Substitutions in an antibody Fv against a Microvirga ossetica FAD-binding domain-containing protein

Target, the FAD-binding domain-containing protein of Microvirga ossetica: MSSHSRSNAAHDSLQLLCESTITQIGVNYRGSRLSDGSAGSVRGGDRLPWVTTASSAGEEDDNFAPLRTLKWQVHVYGECGAGIAEACARRGLALHVFPWQAMTARAGLKQGAVYLVRPDGHIGLADPDASPARLEQYLDTRGVQP

Starting Fv, numbered sequentially along each chain: VH: QVQLTESGPGLVAPSQSLSITCTVSGFSLTSYFIHWVRQPPGKGLEWLVVIKPDGDKYYNSALKSRLSISKDNSKSQVFLKMNSLQTDDTAMYYCARDDDMDYWGQGTTLTVSS VL: DIELTQSPATLSVTPGDSVSLSCRASQSISKYLHWYQQKSHESPRLLIKYAKELLSGIPSRFSGSGSGTDFTLSINSVETEDFGMYFCQQVLLFPFTFGGGTKLEIK

Folding the sequences together gives this model.
Amino acid sequence: MSSHSRSNAAHDSLQLLCESTITQIGVNYRGSRLSDGSAGSVRGGDRLPWVTTASSAGEEDDNFAPLRTLKWQVHVYGECGAGIAEACARRGLALHVFPWQAMTARAGLKQGAVYLVRPDGHIGLADPDASPARLEQYLDTRGVQP
Amino acid sequence: QVQLTESGPGLVAPSQSLSITCTVSGFSLTSYFIHWVRQPPGKGLEWLVVIKPDGDKYYNSALKSRLSISKDNSKSQVFLKMNSLQTDDTAMYYCARDDDMDYWGQGTTLTVSS
Amino acid sequence: DIELTQSPATLSVTPGDSVSLSCRASQSISKYLHWYQQKSHESPRLLIKYAKELLSGIPSRFSGSGSGTDFTLSINSVETEDFGMYFCQQVLLFPFTFGGGTKLEIK
């Protein structure tokens, strides 16, 4: 498990996804060494499902907007525990917390799970238990430097 | 064409358990949410539970301790079970497809009476 | 849970009248509200989804408006087949919830 693939790539992750296969919707990397776990119907190696959520002010936000940074990032849909927030801060990982809503359930996401999203928009780690230790172990084992 | 059909026992004594089946056709349970909704005679609609394609479930908060839902994708059937029936569980029980509930069954009546 | 309050409980009108039915949510639900019609001994029928989207096959005299917490179903020139129960439903958060209903009846 020594793969250090495209964690530091400067490319637009959405463009890389468009160029990877003929059928962009069906692309996943479930067998990849960067792929770990599952939460809901989303597994490591899958493309992050696109979803819109409603803010408390009634505006709609889209979970792909943060992907424009082309960096490793953590998404949580619902409540995020202090342990995950602290782990993200220690590691310099961006943390994006989205509200838990029927649309997120429809997209196959799991409430409160940790989704570590690769720069290319695919899931590296999907952890339904939202374990800070598991997140940090993934980063260490695979040499991910945010 | 999309169809949903509920079937159940009709009449059940208090304190017993209920099992109601929703049989679907024209779509796959691996692709669509199925909701259960009930309506007591002369009253409004009460949402009960949903089962997702992946098997995750969300329940009415007040009824969660008495409800369970399961499905058999290969038989195109969704099963609602309710324990500890009381007379105020008397209602029409509906299944409906997906979050916008664009397709409903015709409903099946449950009467809970001694 | 999100509560929906429908008003009035009963609305008595003469065919040809124009009416508005109110649904108020206990917190913002953005556009995530559906409207149903239910006639005696029938299943509910979806009329409008996401506050404003009229389903195919529903007469154009029906319309929906509102966002956030206050929503309105309007019927322009009520016809005799429109009498029955009307329910709103929020679809933003599980558990989904219904309003208590408005009965539209002939005066």

All structures and binding outcomes here were computed rather than measured, with each outcome judged from the interface of a predicted complex.

Variant 1. Heavy-chain Y58E replaced a CDR-H2 tyrosine that rested against target W100. Predicted affinity was higher than for the starting design, and the substitution was carried forward. The glutamate formed a hydrogen bond with W100, while heavy-chain K52 lost its hydrogen bond to the backbone of target A105. A tryptophan offers a ring NH as well as a hydrophobic face, so a polar partner may have suited it better here.

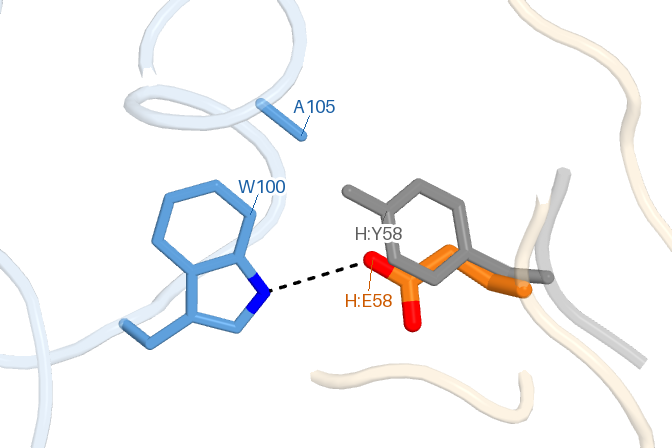
Heavy-chain Y58E is shown near target W100 and A105, with the old side chain in gray, the new one in orange and target residues in blue. In every panel, a dashed line is a polar contact in that particular model; some don't hold up in repeat predictions, and the text doesn't count them.

Variant 2. Light-chain L92E altered a CDR-L3 leucine that touched target A54, Q101 and M103 and made a backbone-to-backbone hydrogen bond with target A102. Computed binding went down sharply relative to the best design so far, which was retained. The variant could not be placed reliably on the target. A carboxylate is costly to strip of water, and this largely nonpolar patch probably offered little in return.

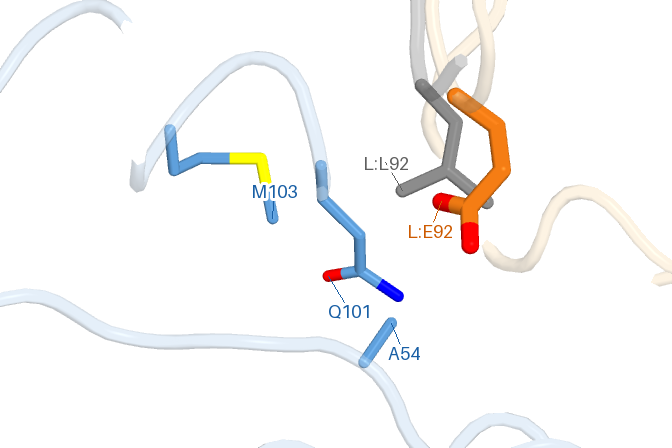
Light-chain L92E is overlaid on the earlier design's pose, beside target A54, Q101 and M103.

Variant 3. In CDR-L1, light-chain S30M replaced a serine that hydrogen-bonded to target E60. The variant underperformed in silico and was set aside. Methionine lay against target A54 and E60, light-chain Y32 gained a hydrogen bond to target T52, and light-chain L92 lost touch with target M103. A long nonpolar side chain may have been a poor neighbor for the glutamate, or may have nudged the surrounding loops.

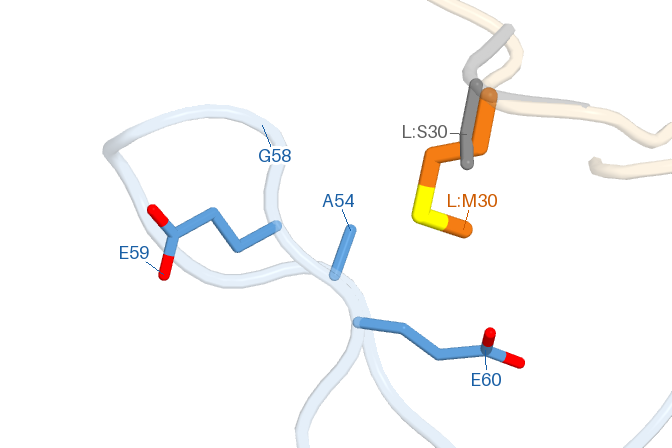
Light-chain S30M appears with target A54, G58, E59 and E60.

Variant 4. Light-chain Y32F removed the hydroxyl from a CDR-L1 tyrosine that hydrogen-bonded to target E60 and leaned on target M103. The predicted effect was about neutral, and the tyrosine was kept. Phenylalanine preserved the M103 contact without the hydrogen bond, and light-chain L92 again lost its own contact with M103. The ring therefore seemed to matter more than the hydroxyl, perhaps because water can satisfy a glutamate about as well.

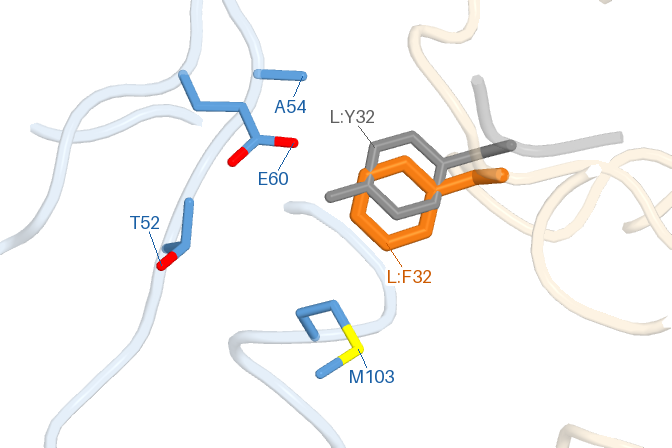
Light-chain Y32F is drawn among target T52, A54, E60 and M103.

Variant 5. Heavy-chain D98Y exchanged a CDR-H3 aspartate that formed a salt bridge with target R106. The calculation strongly disfavored it, so it went no further. No dependable binding geometry emerged. The substitution both removed a charge and put a bulky ring at the base of the loop, so crowding was at least as plausible a cause as the missing salt bridge.

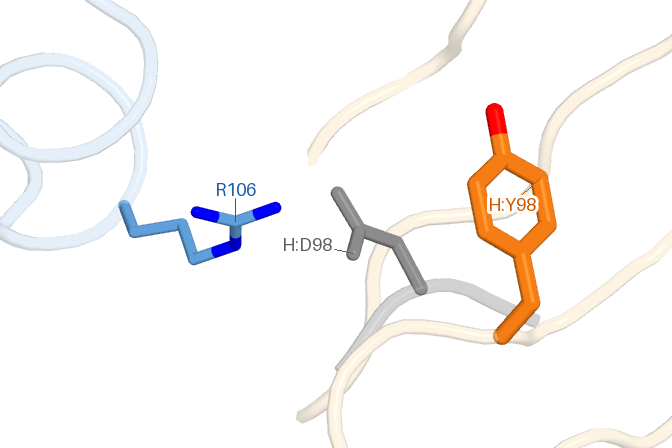
Heavy-chain D98Y is superimposed on the earlier design's pose, next to target R106.

Variant 6. Heavy-chain D54E + light-chain L92R changed two loops at once. The CDR-H2 aspartate had touched target G40, and the leucine had contacted target A54, Q101, A102 and M103. Predicted affinity was lower, and neither substitution was kept. Heavy-chain E54 still reached G40. Light-chain R92 retained the A54 contact and the backbone bond to A102, and hydrogen-bonded to Q101, but no longer touched M103. Light-chain Y32 also gained a hydrogen bond to target T52. Trading nonpolar packing for a charged group may have hurt, although the loss could not be assigned to either substitution alone.

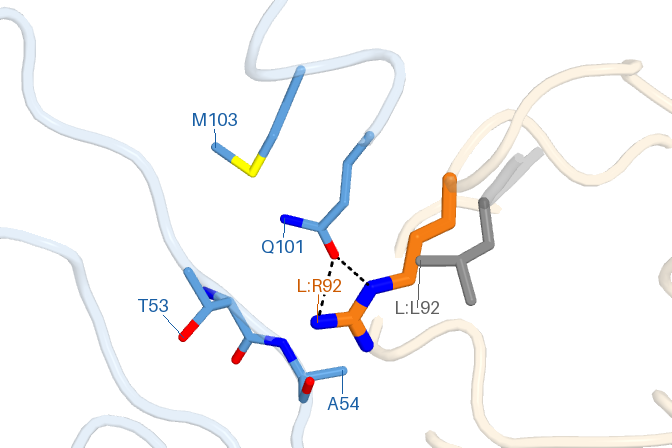
Light-chain L92R is shown with target T53, A54, Q101 and M103.

Variant 7. Heavy-chain F33Y added a hydroxyl to a CDR-H1 phenylalanine that sat against target A105 and R106. The predicted effect was strongly negative, and phenylalanine stayed. The modelled complex was too uncertain to yield contacts. If the ring tip fitted closely against the target helix, even one added oxygen could have clashed or been buried without a partner.

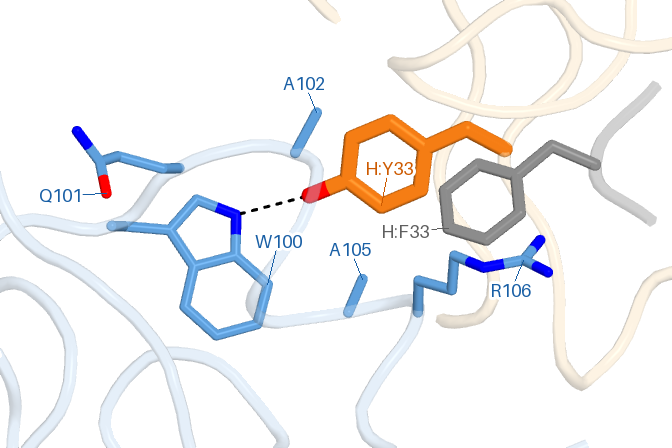
Heavy-chain F33Y is pictured with target W100, Q101, A102, A105 and R106.

Variant 8. Light-chain L93S replaced a CDR-L3 leucine whose one contact was with target Q101. This variant underperformed by a wide margin in silico and was dropped. Its position on the target was left unresolved. Serine was probably too short to cover the glutamine's methylene groups, though a single lost contact did not fully explain so large a change.

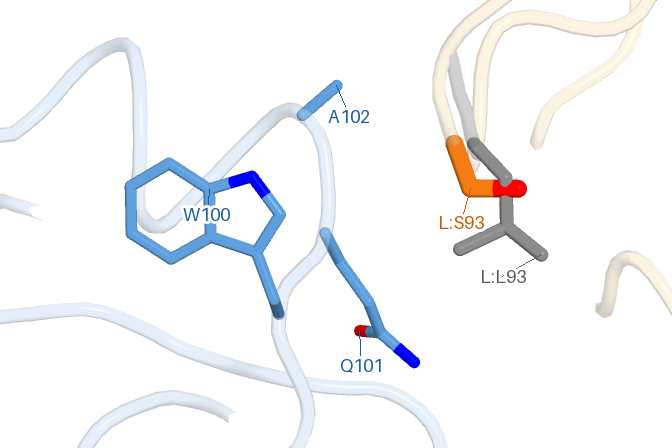
Light-chain L93S is laid over the earlier design's pose, near target W100, Q101 and A102.

Variant 9. Heavy-chain D54T changed, on its own this time, the aspartate beside target G40. Computed binding fell steeply, leaving the best design so far unchanged. There was no trustworthy pose to inspect, and the modest G40 contact offered little explanation. Aspartate often stabilizes tight turns, so a neutral, beta-branched threonine may have reshaped the tip of CDR-H2.

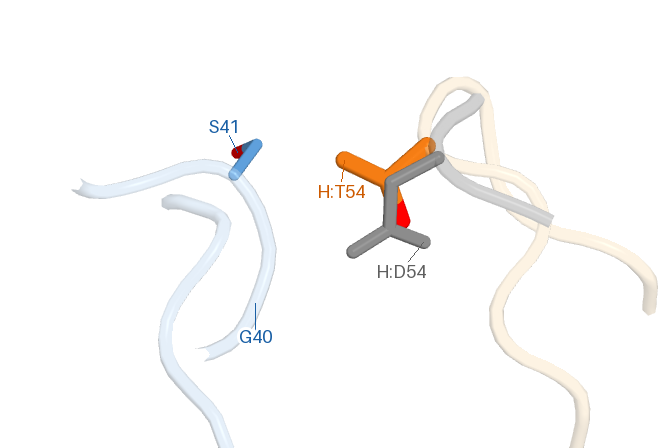
Heavy-chain D54T is placed on the earlier design's pose, by target G40 and S41.

Variant 10. Heavy-chain K52L replaced a CDR-H2 lysine that by then only grazed target W100 and A105. The calculation favored it, and it joined heavy-chain Y58E in the best design so far. Leucine made only faint contact with A105, so new packing did not account for the gain. The benefit may have come from removing a charge that sat near nonpolar groups and had already lost its hydrogen bond to the target.

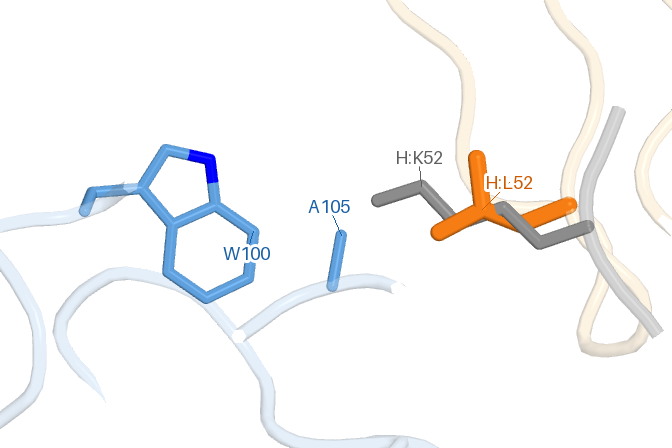
Heavy-chain K52L is seen alongside target W100 and A105.

Variant 11. Light-chain F94L exchanged a CDR-L3 phenylalanine that lay across target A102 and A105. Predicted affinity was much lower, and the substitution was discarded. The prediction did not settle on a credible complex. Two alanines on the same face of a helix leave a shallow surface, which a broad, flat ring probably covered better than a smaller, branched side chain could.

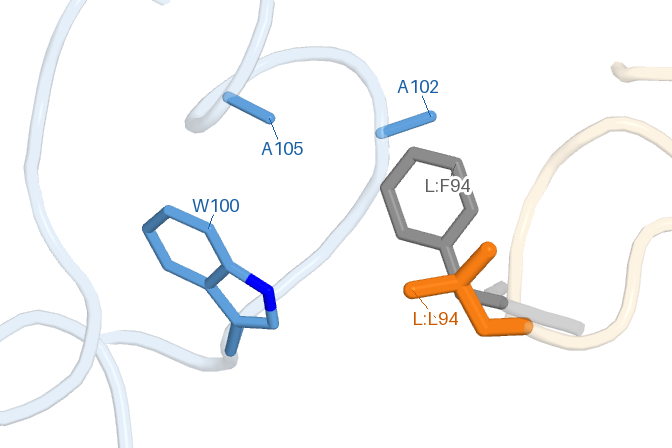
Light-chain F94L is overlaid on the earlier design's pose, with target W100, A102 and A105.

Variant 12. Light-chain Y32W enlarged the ring that touched target M103 and hydrogen-bonded to target E60. Computed binding went down, so tyrosine remained. Tryptophan reproduced both interactions, which left the decline unexplained by contacts. Since phenylalanine had been tolerated, the position may simply have accommodated a single ring more comfortably than a fused pair.

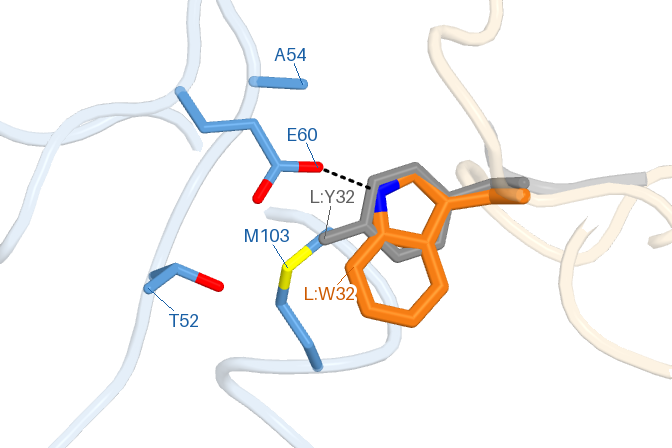
Light-chain Y32W is displayed with target T52, A54, E60 and M103.

Variant 13. Heavy-chain I34V + D99L combined a substitution in CDR-H1 with one in CDR-H3. The isoleucine had no consistent target contact, and the aspartate only brushed target R106. The pair outperformed the best design so far in silico, and both were carried forward. Heavy-chain V34 stayed clear of the target, whereas heavy-chain L99 nestled against target A102, M103 and R106. Heavy-chain D98 lost its salt bridge to R106, suggesting that this particular bridge was dispensable. The added hydrophobic packing was a plausible source of the gain, but neither substitution was tested alone.

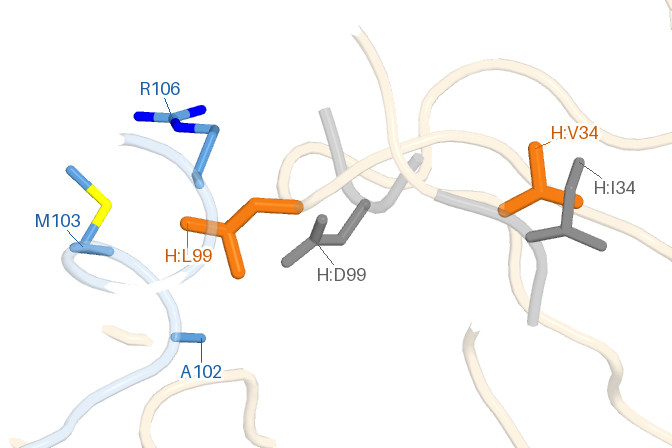
Heavy-chain I34V + D99L is shown with target A102, M103 and R106.

Variant 14. Heavy-chain D100E lengthened a CDR-H3 aspartate that formed a salt bridge with target R106. Predicted affinity was essentially unchanged, and the aspartate was retained. Glutamate kept the bridge, and heavy-chain D98 regained its own. The flexible arginine apparently accepted either acid and drew little benefit from a second one.

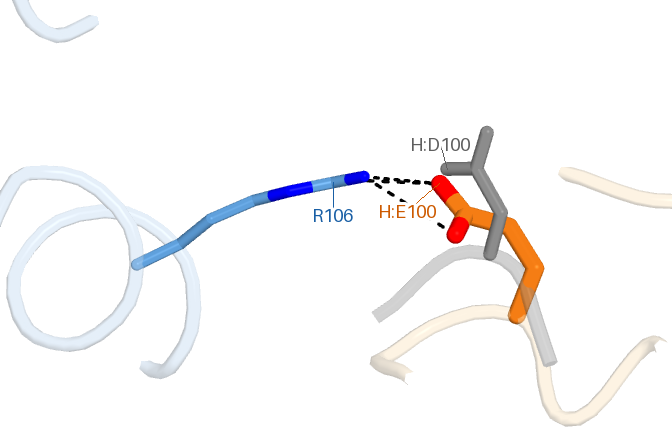
Heavy-chain D100E is drawn next to target R106.

Variant 15. Light-chain L92A shortened the leucine, which at this stage touched target Q101 and kept its backbone bond to target A102. The predicted effect was large and negative, and leucine stayed. Alanine preserved the backbone bond but lost the Q101 contact, and light-chain Y32 no longer hydrogen-bonded to target E60. Heavy-chain D98 regained its bridge to target R106 and light-chain S30 met target A54, without making up the deficit. Together with the glutamate and arginine variants, this suggested a need for nonpolar bulk at light-chain position 92.

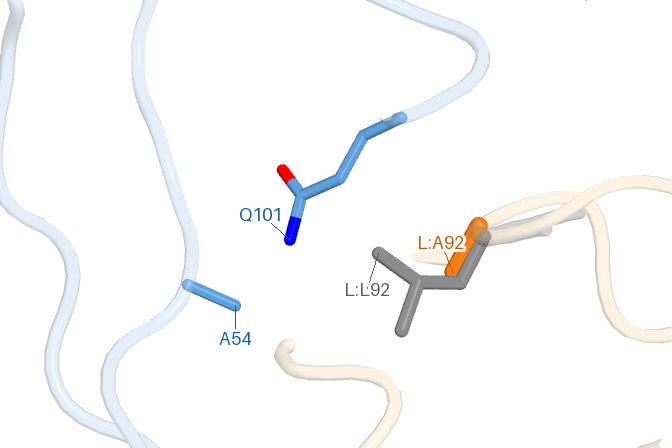
Light-chain L92A appears beside target A54 and Q101.

The best design overall was variant 13, carrying heavy-chain I34V + K52L + Y58E + D99L and the original light chain. Its predicted affinity was far higher than that of the starting design, and its interface was modelled with confidence.

Final sequence: VH: QVQLTESGPGLVAPSQSLSITCTVSGFSLTSYFVHWVRQPPGKGLEWLVVILPDGDKEYNSALKSRLSISKDNSKSQVFLKMNSLQTDDTAMYYCARDLDMDYWGQGTTLTVSS VL: DIELTQSPATLSVTPGDSVSLSCRASQSISKYLHWYQQKSHESPRLLIKYAKELLSGIPSRFSGSGSGTDFTLSINSVETEDFGMYFCQQVLLFPFTFGGGTKLEIK

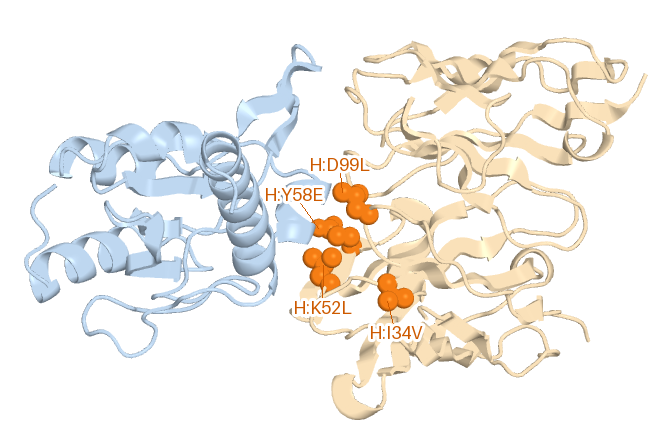
The whole final complex is shown with the target in pale blue, the binder in pale orange and the side chains that differ from the start as orange spheres.

Overall, the predictions favored close hydrophobic coverage of the target stretch from Q101 to R106. Light-chain L92 and L93 covered target Q101, and the L92 backbone bonded to target A102. Light-chain F94 and the untested F96 lay on A102, while target M103 was met by a single aromatic ring, tyrosine or phenylalanine, at light-chain position 32. Target R106 took a phenylalanine at heavy-chain position 33 and either acid at heavy-chain position 100. Heavy-chain L99, favored together with V34, bridged target A102, M103 and R106.

Around this core, the calculation preferred leucine to lysine at heavy-chain position 52 and glutamate to tyrosine at 58, although the latter's hydrogen bond to target W100 was not among the final contacts. It also supported keeping heavy-chain D54 beside target G40. Heavy-chain D56 formed a salt bridge with target K110 but was never varied.

The predictions argued against shrinking light-chain L92, L93 or F94, placing a charge at light-chain position 92, or introducing threonine at heavy-chain position 54. They also disfavored extra bulk in the form of methionine at light-chain position 30, tryptophan at light-chain position 32, or tyrosine at heavy-chain position 33 or 98.